# Reading an acidic helical surface with a nanobody

Some protein surfaces offer a binder a contradiction. The one discussed here is built mostly from helices, and it sets a greasy patch among a crowd of negatively charged side chains. A binder has to bury something oily in the patch while offering positive charge or hydrogen bonds to the acids around it, and a side chain that suits one of those jobs can spoil the other.

The target is a cold-shock DNA-binding domain protein from Brevibacterium. Cold-shock domains are best known for binding nucleic acids. The binder is a nanobody, a single antibody domain that makes most of its contacts through loops called CDRs. Everything below is computed, not measured: the structures are models, and each verdict rests on a predicted interface score rather than on a laboratory affinity.

Target sequence: MPVGRVKWFDQEKGFGFVTSDEGDMFLHQTALPDGVKVAPGTRLEFDVVDGRRGKQVLKARLIDAVKRNRDPKKTADMIDDVITLLEDTSAGLRQGRFPDPVFSNKVAEVLRHIADDLEG

Starting nanobody: QVQLVESGGGLVQSGDSLRLSCTASGRTFNRFILGWYRQAPGKRRELVADIDEDGGADYADSVKGRFTISRDNTKDTVYLQMNSLKPEDTAVYYCNAALTHIGFDYWGKGTQVTVSS

Computed backbone of the complex, before any changes:
């Protein structure tokens, strides 16, 4: 199933847009589960259909319900660990070297997770 | 990139002792959990011992009382003292340095330990 993030959503009008690898898609509140509220950055898994206004989200749900049970200690431990990798990265960059792609992708993945946690 | 370099392996007889060393190139290991793993021919790599940043050590049951892991953060080095060696300890021994909260680790290239009867 396609995944994306809420670009913006107007709670009063009941619609907005999701950005994904396949572009921006229309999101109407009826595509959300009952009682679910979204904000810019909220991650969704959904079906896509071609509609009158272009591609639109048909049936969405929140990815990773675990995000709502954030643990500050766990996030701090991740931050401490990634700081160690960032020190290596910074030292190499100052010497004109980018890290290999596997290392770089791991660091980026962890930083994204931490950013999501902090945005709360 | 960081490289882990093991040394101290070799061929010894049953009952002998060896001390393995592993040194990191170009960085401090203060925040890593350091460990020794081994792999015998045809078997999976298994944990032998690890030591956390505060010096707390854990051992596989098969080596308890015979092997001792230690670290010297001033030399960025982890050691494995192996006493009362047995033929079943024959394996390639690998150094490992881990950041467990993000699931990342470095591995050494390994050093061969062979124990003859």
């Amino acid at each position: 199933m396609p995944v994306g993030r809420v670009k913006w959503f107007d709670q009063e009008k009941g619609f907005g847009f999701v950005t994904s690898d396949e572009g921006d898609m229309f999101l109407h509140q009826t595509a959300l589960p009952d009682g679910v509220k979204v904000a810019p950055g909220t991650r969704l898994e959904f079906d896509v259909v071609d509609g009158r206004r272009g591609k639109q989200v048909l049936k969405a749900r929140l990815i990773d319900a675990v995000k709502r049970n954030r643990d500050p200690k766990k996030t701090a431990d991740m931050i401490d660990d990634v700081i160690t990798l960032l020190e290596d990265t910074s030292a190499g960059l100052r010497q004109g070297r980018f890290p290999d792609p596997v290392f770089s992708n791991k660091v980026a993945e962890v930083l994204r997770h931490i950013a999501d946690d902090l945005e709360g | 990139q960081v490289q882990l370099v093991e040394s101290g392996g070799g061929l010894v007889q049953s009952g002998d002792s060896l001390r393995l060393s592993c040194t990191a190139s170009g960085r401090t290991f203060n925040r890593f959990i350091l460990g020794w793993y081994r792999q015998a021919p045809g078997k999976r790599r298994e944990l032998v011992a690890d030591i956390d940043e505060d010096g707390g050590a854990d051992y596989a049951d098969s080596v308890k009382g015979r092997f001792t892991i230690s670290r010297d953060n001033t030399k960025d080095t982890v050691y494995l003292q192996m006493n009362s060696l047995k033929p079943e300890d024959t394996a390639v021994y690998y150094c490992n340095a881990a950041l467990t909260h993000i699931g990342f680790d470095y591995w050494g290239k390994g050093t061969q330990v062979t124990v003859s009867s």

Residues are numbered sequentially along each chain, not by an antibody scheme. On the target, Met78, Leu85, Phe103 and Val110 supply the grease, while Asp77, Asp81, Glu87 and Asp88 supply the negative charge. In the starting model, the nanobody's CDR3 covered the greasy patch with Leu99, Ile102 and Phe104, and its CDR1 placed Arg27, Arg31 and Phe32 along the neighboring helix. Each round below changed one or more nanobody residues and compared the result with the best design so far, called the reference.

## The tip of CDR3

Round 1 made a single replacement, Ile102 to Leu. In the reference, Ile102 sat against the target's Met78, Asp81, Leu85 and Val110, and its backbone hydrogen-bonded to Lys106. According to the prediction, the Leu102 variant bound the target far worse than the reference, which stayed as it was. The model gave no dependable pose, so there were no new contacts to read. Leucine is as oily as isoleucine but branches at a different point, so the likely problem was shape rather than greasiness.

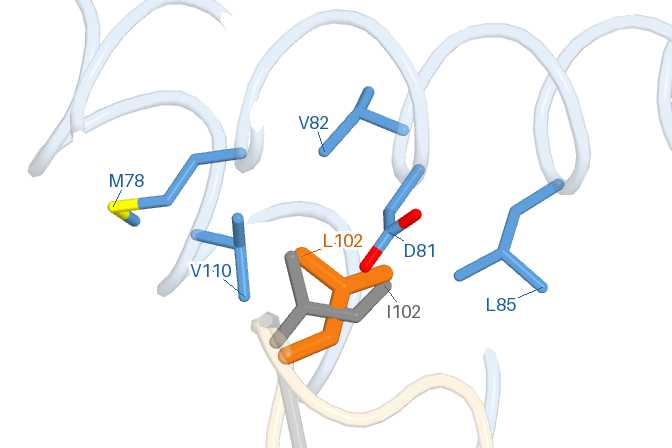
Close-up of Ile102 to Leu, with the old side chain in gray, the new one in orange and the target's Met78, Asp81, Val82, Leu85 and Val110 in blue. The close-ups each come from a single predicted structure, whose polar contacts are dashed; the text goes by what most predictions agree on, which may be fewer bonds.

Round 2 combined Arg27 to Lys, Thr100 to Arg and Ile102 to Lys. Arg27 packed against Asp88 and formed a salt bridge with it, Thr100 only grazed Asp81, and Ile102 held the greasy contacts just described. Modeling suggested that, with all three in place, the binder lost a great deal of affinity for the target, and the reference was kept. The pose was again too uncertain to interpret. Lys102 would put a charge where an oily side chain had been, a plausible cause, though the three changes cannot be separated.

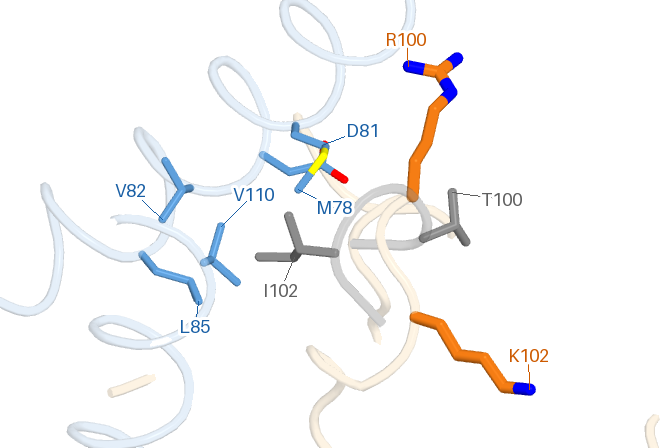
Close-up of Ile102 to Lys and Thr100 to Arg, with the variant laid onto the earlier design's pose, near the target's Met78, Asp81, Val82, Leu85 and Val110.

## CDR1 along the helix

Round 3 turned to CDR1 with Phe32 to Gln. Phe32 had rested its ring on the target's Thr84. With Gln32 installed, the nanobody was predicted to be an inferior binder, and the reference did not change. Gln32 made only slight contact with Asp81 and Thr84, and the whole pose shifted. Val2 and Tyr106 picked up contacts with Asp88 and Leu85, but Arg27 lost its salt bridge with Asp88 and Arg31 lost its own with Asp81. The simplest inference is that a polar, flexible chain could not replace the flat aromatic ring.

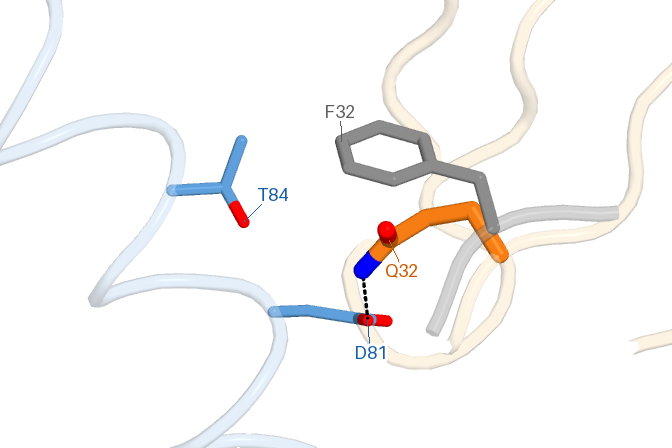
Close-up of Phe32 to Gln, with the old binder laid onto the new pose, near the target's Asp81 and Thr84.

Round 4 went back to CDR3 with three replacements: Leu99 to Thr, Ile102 to Val and Phe104 to Trp. Leu99 had packed on Asp81, Thr84 and Leu85, Ile102 had filled the greasy patch, and Phe104 had lain against Leu85 and Phe103. According to the prediction, this triple variant bound the target worse than the reference, which remained in place. No trustworthy pose emerged. Two of the new side chains were smaller and one was larger, so the oily surface was probably less well matched, but no single change can be blamed.

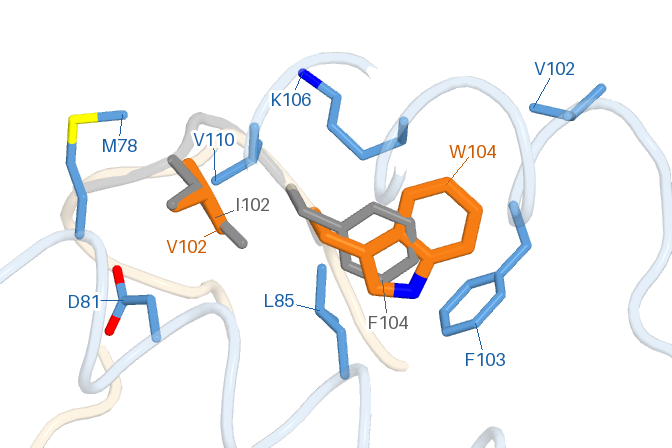
Close-up of Ile102 to Val and Phe104 to Trp, near the target's Met78, Asp81, Leu85, Val102, Phe103, Lys106 and Val110.

Round 5 joined the two loops with Arg31 to Lys, Phe32 to Thr and Ile102 to Asp. The side chain of Arg31 hydrogen-bonded to the backbone of Asp80 and paired with the charge of Asp81, while Phe32 covered Thr84 and Ile102 sat in the patch. Modeling suggested that these replacements together cost the binder much of its affinity for the target, so the reference stood. The model could not place the variant with confidence. Asp102 would bring a negative charge close to the target's Asp81, a likely source of repulsion, although the other two changes may have contributed.

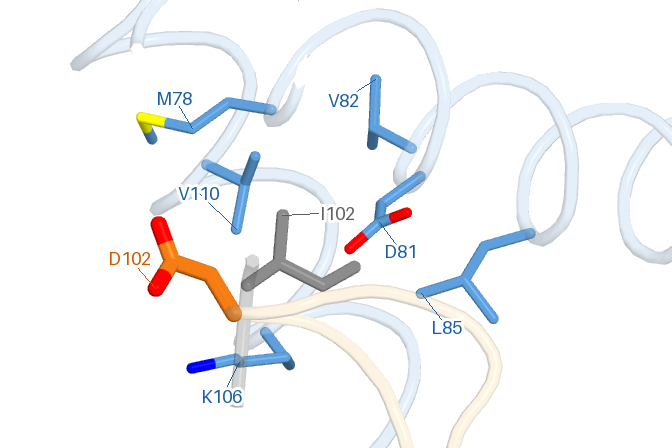
Close-up of Ile102 to Asp, with the variant laid onto the earlier design's pose, near the target's Met78, Asp81, Val82, Leu85, Lys106 and Val110.

Round 6 tested Arg31 to Trp alone, replacing the side chain that reached Asp80 and Asp81. With Trp31 installed, the nanobody was expected to be a far inferior binder, and the reference was left untouched. There was no reliable pose to show where the tryptophan went. Its ring system is large and uncharged, so it probably could not stand in for a positive charge beside acids.

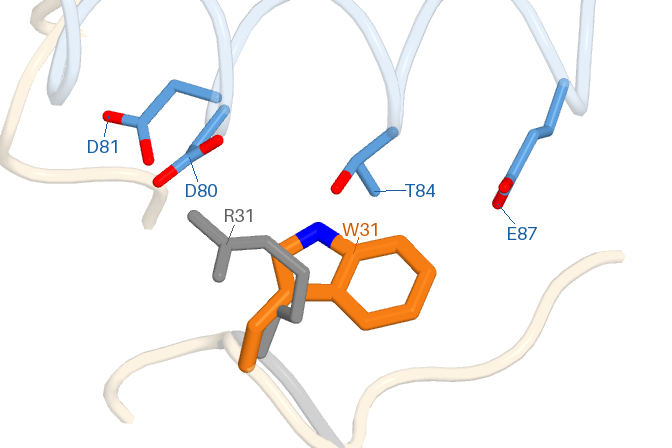
Close-up of Arg31 to Trp, with the variant laid onto the earlier design's pose, near the target's Asp80, Asp81, Thr84 and Glu87.

## Residue 102 and its neighbors

Round 7 changed Ile102 to Met, at the position that touched Met78, Asp81, Leu85 and Val110. According to the prediction, the Met102 variant bound the target far worse than the reference, which was retained. The pose was not clear enough to show new contacts. Methionine is oily too, but it is long and unbranched, so shape again seems the likelier issue.

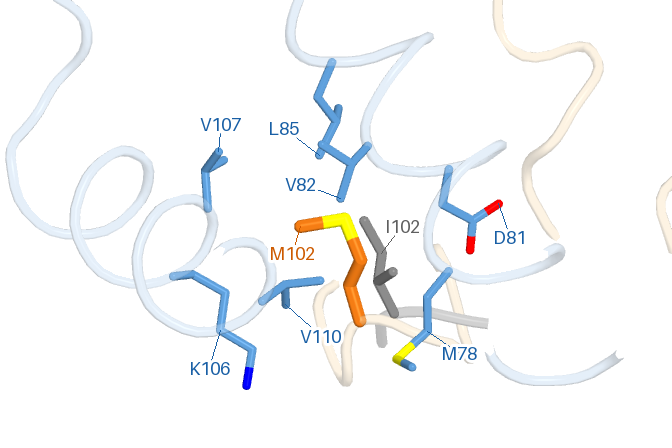
Close-up of Ile102 to Met, near the target's Met78, Asp81, Val82, Leu85, Lys106, Val107 and Val110.

Round 8 made three replacements: Ile102 to Gly, Gly103 to Lys and Tyr106 to Phe. Besides the contacts of Ile102, the reference had Gly103 just brushing the target's Lys106 and Tyr106 hydrogen-bonding to Asp88. Modeling suggested that the combination stripped the binder of much of its affinity for the target, and the reference carried on. No firm pose was available. Gly102 has no side chain to fill the greasy patch, which may explain much of the loss, but the other two changes could also have hurt.

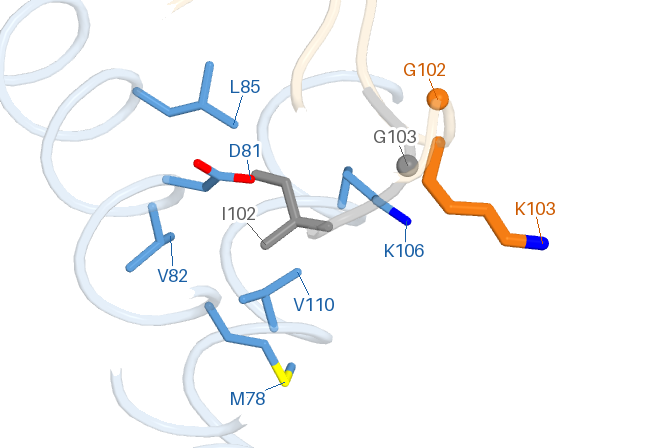
Close-up of Ile102 to Gly and Gly103 to Lys, with the variant laid onto the earlier design's pose, near the target's Met78, Asp81, Val82, Leu85, Lys106 and Val110.

## The edges of the contact

Round 9 combined Ile33 to Arg, Gly103 to Asn and Tyr106 to Arg. Ile33 had no steady contact with the target, Gly103 skimmed Lys106, and Tyr106 hydrogen-bonded to Asp88. With the three installed, the nanobody was predicted to be a superior binder, and it became the new reference. The backbone of Asn103 now hydrogen-bonded to Lys106, while Arg33 still touched nothing steadily and Arg106 only grazed Phe103. Elsewhere, Gln1 gained a backbone hydrogen bond to Asp88, and Thr28 and Arg31 moved onto Thr84, but the salt bridges of Arg27 and Arg31 disappeared. The new bond at 103 may have helped, yet the mixed contacts do not settle which change mattered.

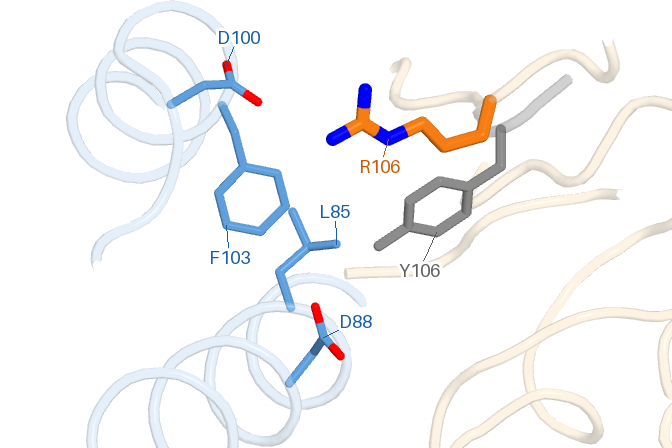
Close-up of Tyr106 to Arg, near the target's Leu85, Asp88, Asp100 and Phe103.

Round 10 replaced Thr28 with His. Thr28 had packed on the target's Thr84 and Glu87. According to the prediction, the His28 variant bound the target better than the reference, and so took its place. His28 kept both contacts and added a hydrogen bond to Glu87. His101 also reached Met78, while the backbone of Ile102 gave up a hydrogen bond to Asp81. A polar ring able to bond with an acid is a reasonable explanation for the gain.

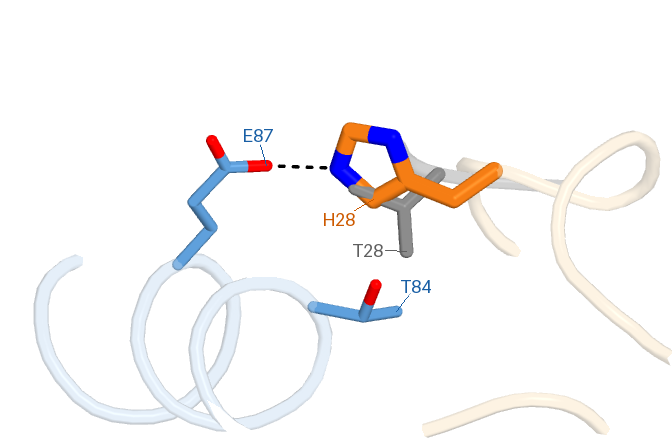
Close-up of Thr28 to His, near the target's Thr84 and Glu87.

## Both loops at once

Round 11 combined His28 to Gly, Arg31 to Lys and His101 to Ala. His28 held Thr84 and Glu87, Arg31 packed on and hydrogen-bonded to Thr84, and His101 touched Asp77, Met78 and Asp81, with hydrogen bonds to Asp81 from both its side chain and its backbone. Modeling suggested that the binder roughly retained its affinity for the target, so the reference was not replaced. Gly28 scarcely met Thr84, and Lys31 still packed there. Ala101 kept its packing and its backbone bond, Arg27 settled on Asp88 and Ala91, and the backbone of Ile102 bonded to Asp81. Gains and losses may have offset one another, which would hide the effect of each change.

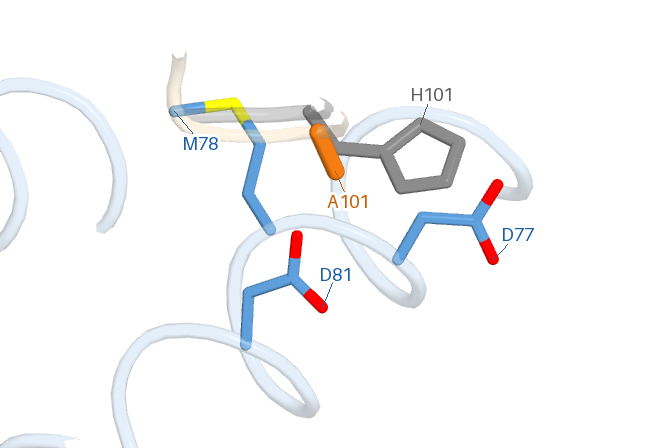
Close-up of His101 to Ala, near the target's Asp77, Met78 and Asp81.

Round 12 brought Arg31 to Asn, Leu99 to Ile and His101 to Arg. Arg31 was on Thr84, Leu99 lay across Asp81, Thr84 and Leu85, and His101 had the contacts described in the previous round. With these installed, the nanobody was predicted to be a much inferior binder, and the reference held. The model offered no settled pose. Asn31 gives up a positive charge in acidic surroundings, one possible cause among three.

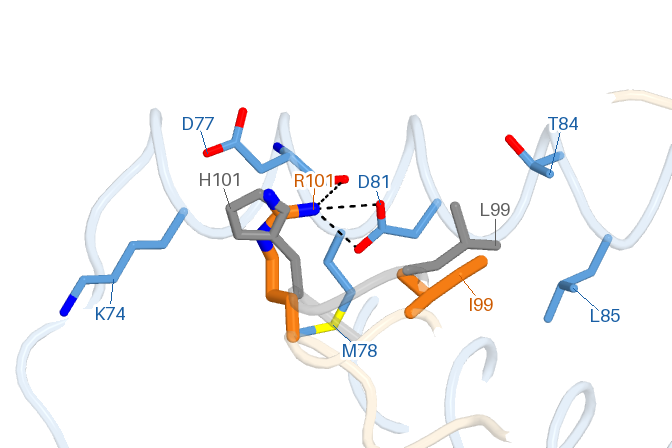
Close-up of His101 to Arg and Leu99 to Ile, near the target's Lys74, Asp77, Met78, Asp81, Thr84 and Leu85.

Round 13 combined Arg31 to Asp, Phe32 to Leu and Ile102 to Leu. Arg31 and Phe32 both contacted Thr84, and Ile102 still occupied the greasy patch. According to the prediction, this variant bound the target far worse than the reference, which was kept. Again the pose was undefined. Leu102 had been predicted to be harmful by itself in the starting design, so it probably contributed here, but the shares of Asp31 and Leu32 remain unknown.

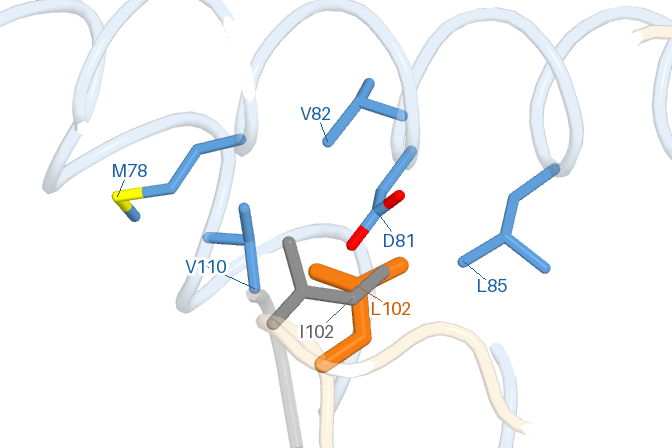
Close-up of Ile102 to Leu, near the target's Met78, Asp81, Val82, Leu85 and Val110.

Round 14 paired Phe32 to Tyr with His101 to Ala and Arg106 to Tyr, the last restoring the starting residue. Phe32 packed on Thr84, His101 contacted Asp77, Met78 and Asp81, and Arg106 merely grazed Phe103. Modeling suggested that the binder gained affinity for the target, and this variant became the reference. Tyr32 stayed on Thr84. Ala101 kept Asp77, Met78 and its backbone bond to Asp81, and Tyr106 lightly touched Leu85 and Phe103. So little changed that the contacts do not explain the gain, nor can it be assigned to one replacement.

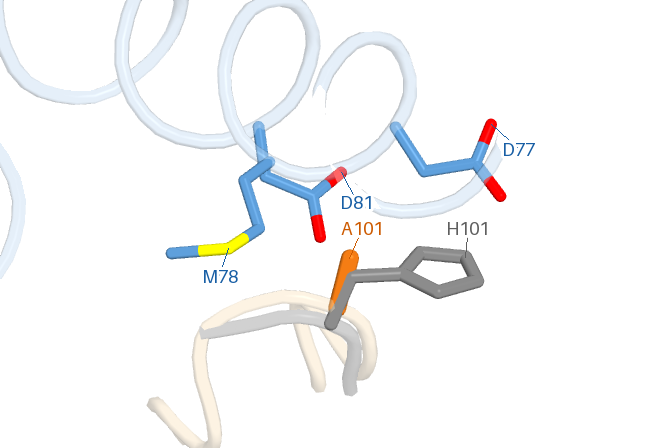
Close-up of His101 to Ala, near the target's Asp77, Met78 and Asp81.

## The middle of CDR3

Round 15 changed Leu99 to Val. Leu99 spanned Asp81, Thr84 and Leu85. With Val99 installed, the nanobody was predicted to be a far inferior binder, and the reference stayed. Val99 still met Asp81 and Leu85 but no longer Thr84, and His28 left Thr84 as well. New backbone hydrogen bonds from Arg27 to Asp88 and from Ile102 to Asp81, plus packing of Tyr106 on Leu85, evidently did not compensate. Valine is shorter than leucine, and that lost reach is the likely reason.

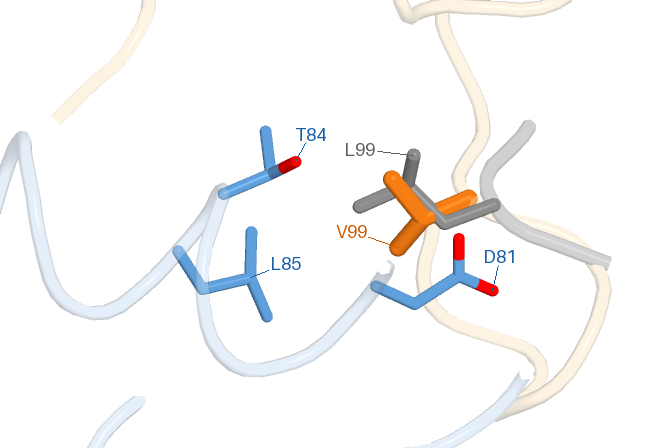
Close-up of Leu99 to Val, near the target's Asp81, Thr84 and Leu85.

Round 16 changed Thr100 to Val. The backbone of Thr100 hydrogen-bonded to Asp81. According to the prediction, the Val100 variant bound the target about as well as the reference, which was not replaced. Val100 kept the same backbone bond. The two side chains are similar in size, and the contact does not depend on either, which fits the small effect.

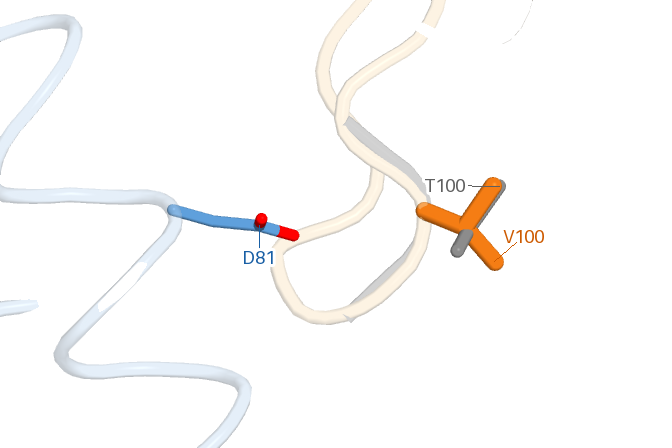
Close-up of Thr100 to Val, near the target's Asp81.

## Position 32 beside Thr84

Round 17 changed Tyr32 to Arg, replacing the ring that packed on Thr84. Modeling suggested that the binder lost much of its affinity for the target, so the reference was unchanged. Arg32 formed a salt bridge with Asp81 and a hydrogen bond to Thr84, Val2 and Arg27 gained polar contacts with Asp88 and Glu87, and Tyr106 packed on Thr84. In exchange, Gln1 left Phe103, and His28 lost both Thr84 and its bond to Glu87. The added charge apparently did not make up for the missing aromatic ring.

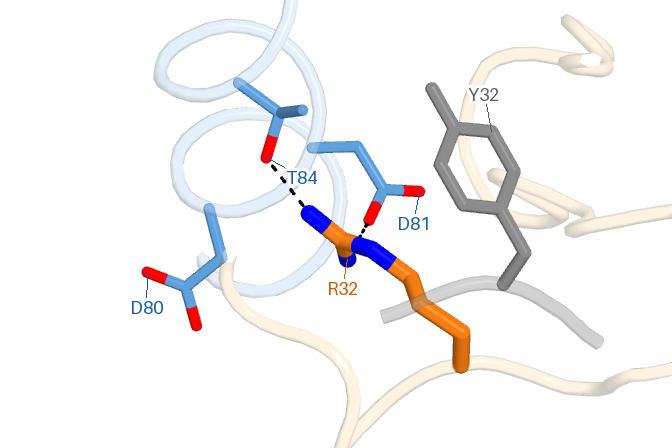
Close-up of Tyr32 to Arg, near the target's Asp80, Asp81 and Thr84.

The best design overall was therefore the one from round 14. It differs from the start by His28, Tyr32, Arg33, Ala101 and Asn103, and it was predicted to bind far better than the starting nanobody.

Final nanobody: QVQLVESGGGLVQSGDSLRLSCTASGRHFNRYRLGWYRQAPGKRRELVADIDEDGGADYADSVKGRFTISRDNTKDTVYLQMNSLKPEDTAVYYCNAALTAINFDYWGKGTQVTVSS

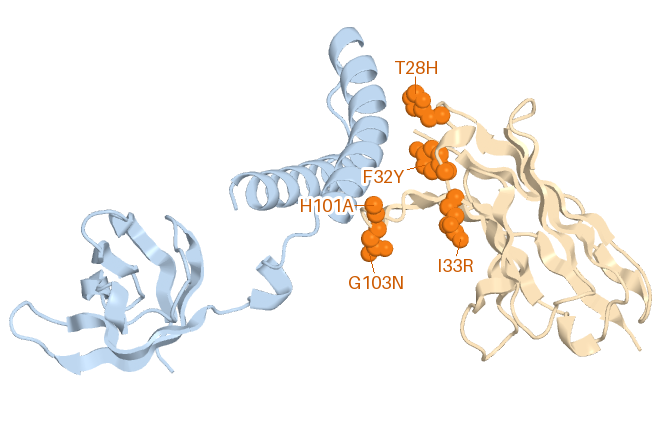
The whole final complex, with the target in pale blue, the binder in pale orange and the side chains that differ from the start shown as orange spheres.

## What this surface asks of a binder

The predictions favor a binder that fills the greasy patch precisely. Position 102 carries much of that work and favors isoleucine: leucine and methionine were each predicted to be far worse alone, and every combination that changed this residue also lost. Position 99 favors leucine, whose length spans Asp81, Thr84 and Leu85. Valine alone was predicted to be far worse there, while threonine and isoleucine appeared only in losing combinations. Phe104 belongs to the same oily contact, but its one replacement, tryptophan, came with others, so its own preference is open.

Along the helix, position 32 favors an aromatic ring on Thr84. Glutamine and arginine each lost alone, and tyrosine was part of a winning combination. Position 31 favors a positive charge near the acids: tryptophan lost alone, and lysine was tolerated in one combination. Histidine at 28, with its bond to Glu87, is the clearest single gain.

Elsewhere the predictions leave more room. Position 100 accepted valine, since its backbone makes the contact. Alanine at 101 and asparagine at 103 both arrived in winning combinations, so their separate value is unproven, as is that of Arg33. What the predictions advise against is reshaping the side chain at 102, shortening the one at 99, or trading the ring at 32 for a polar or charged chain, even one that finds an acid to pair with.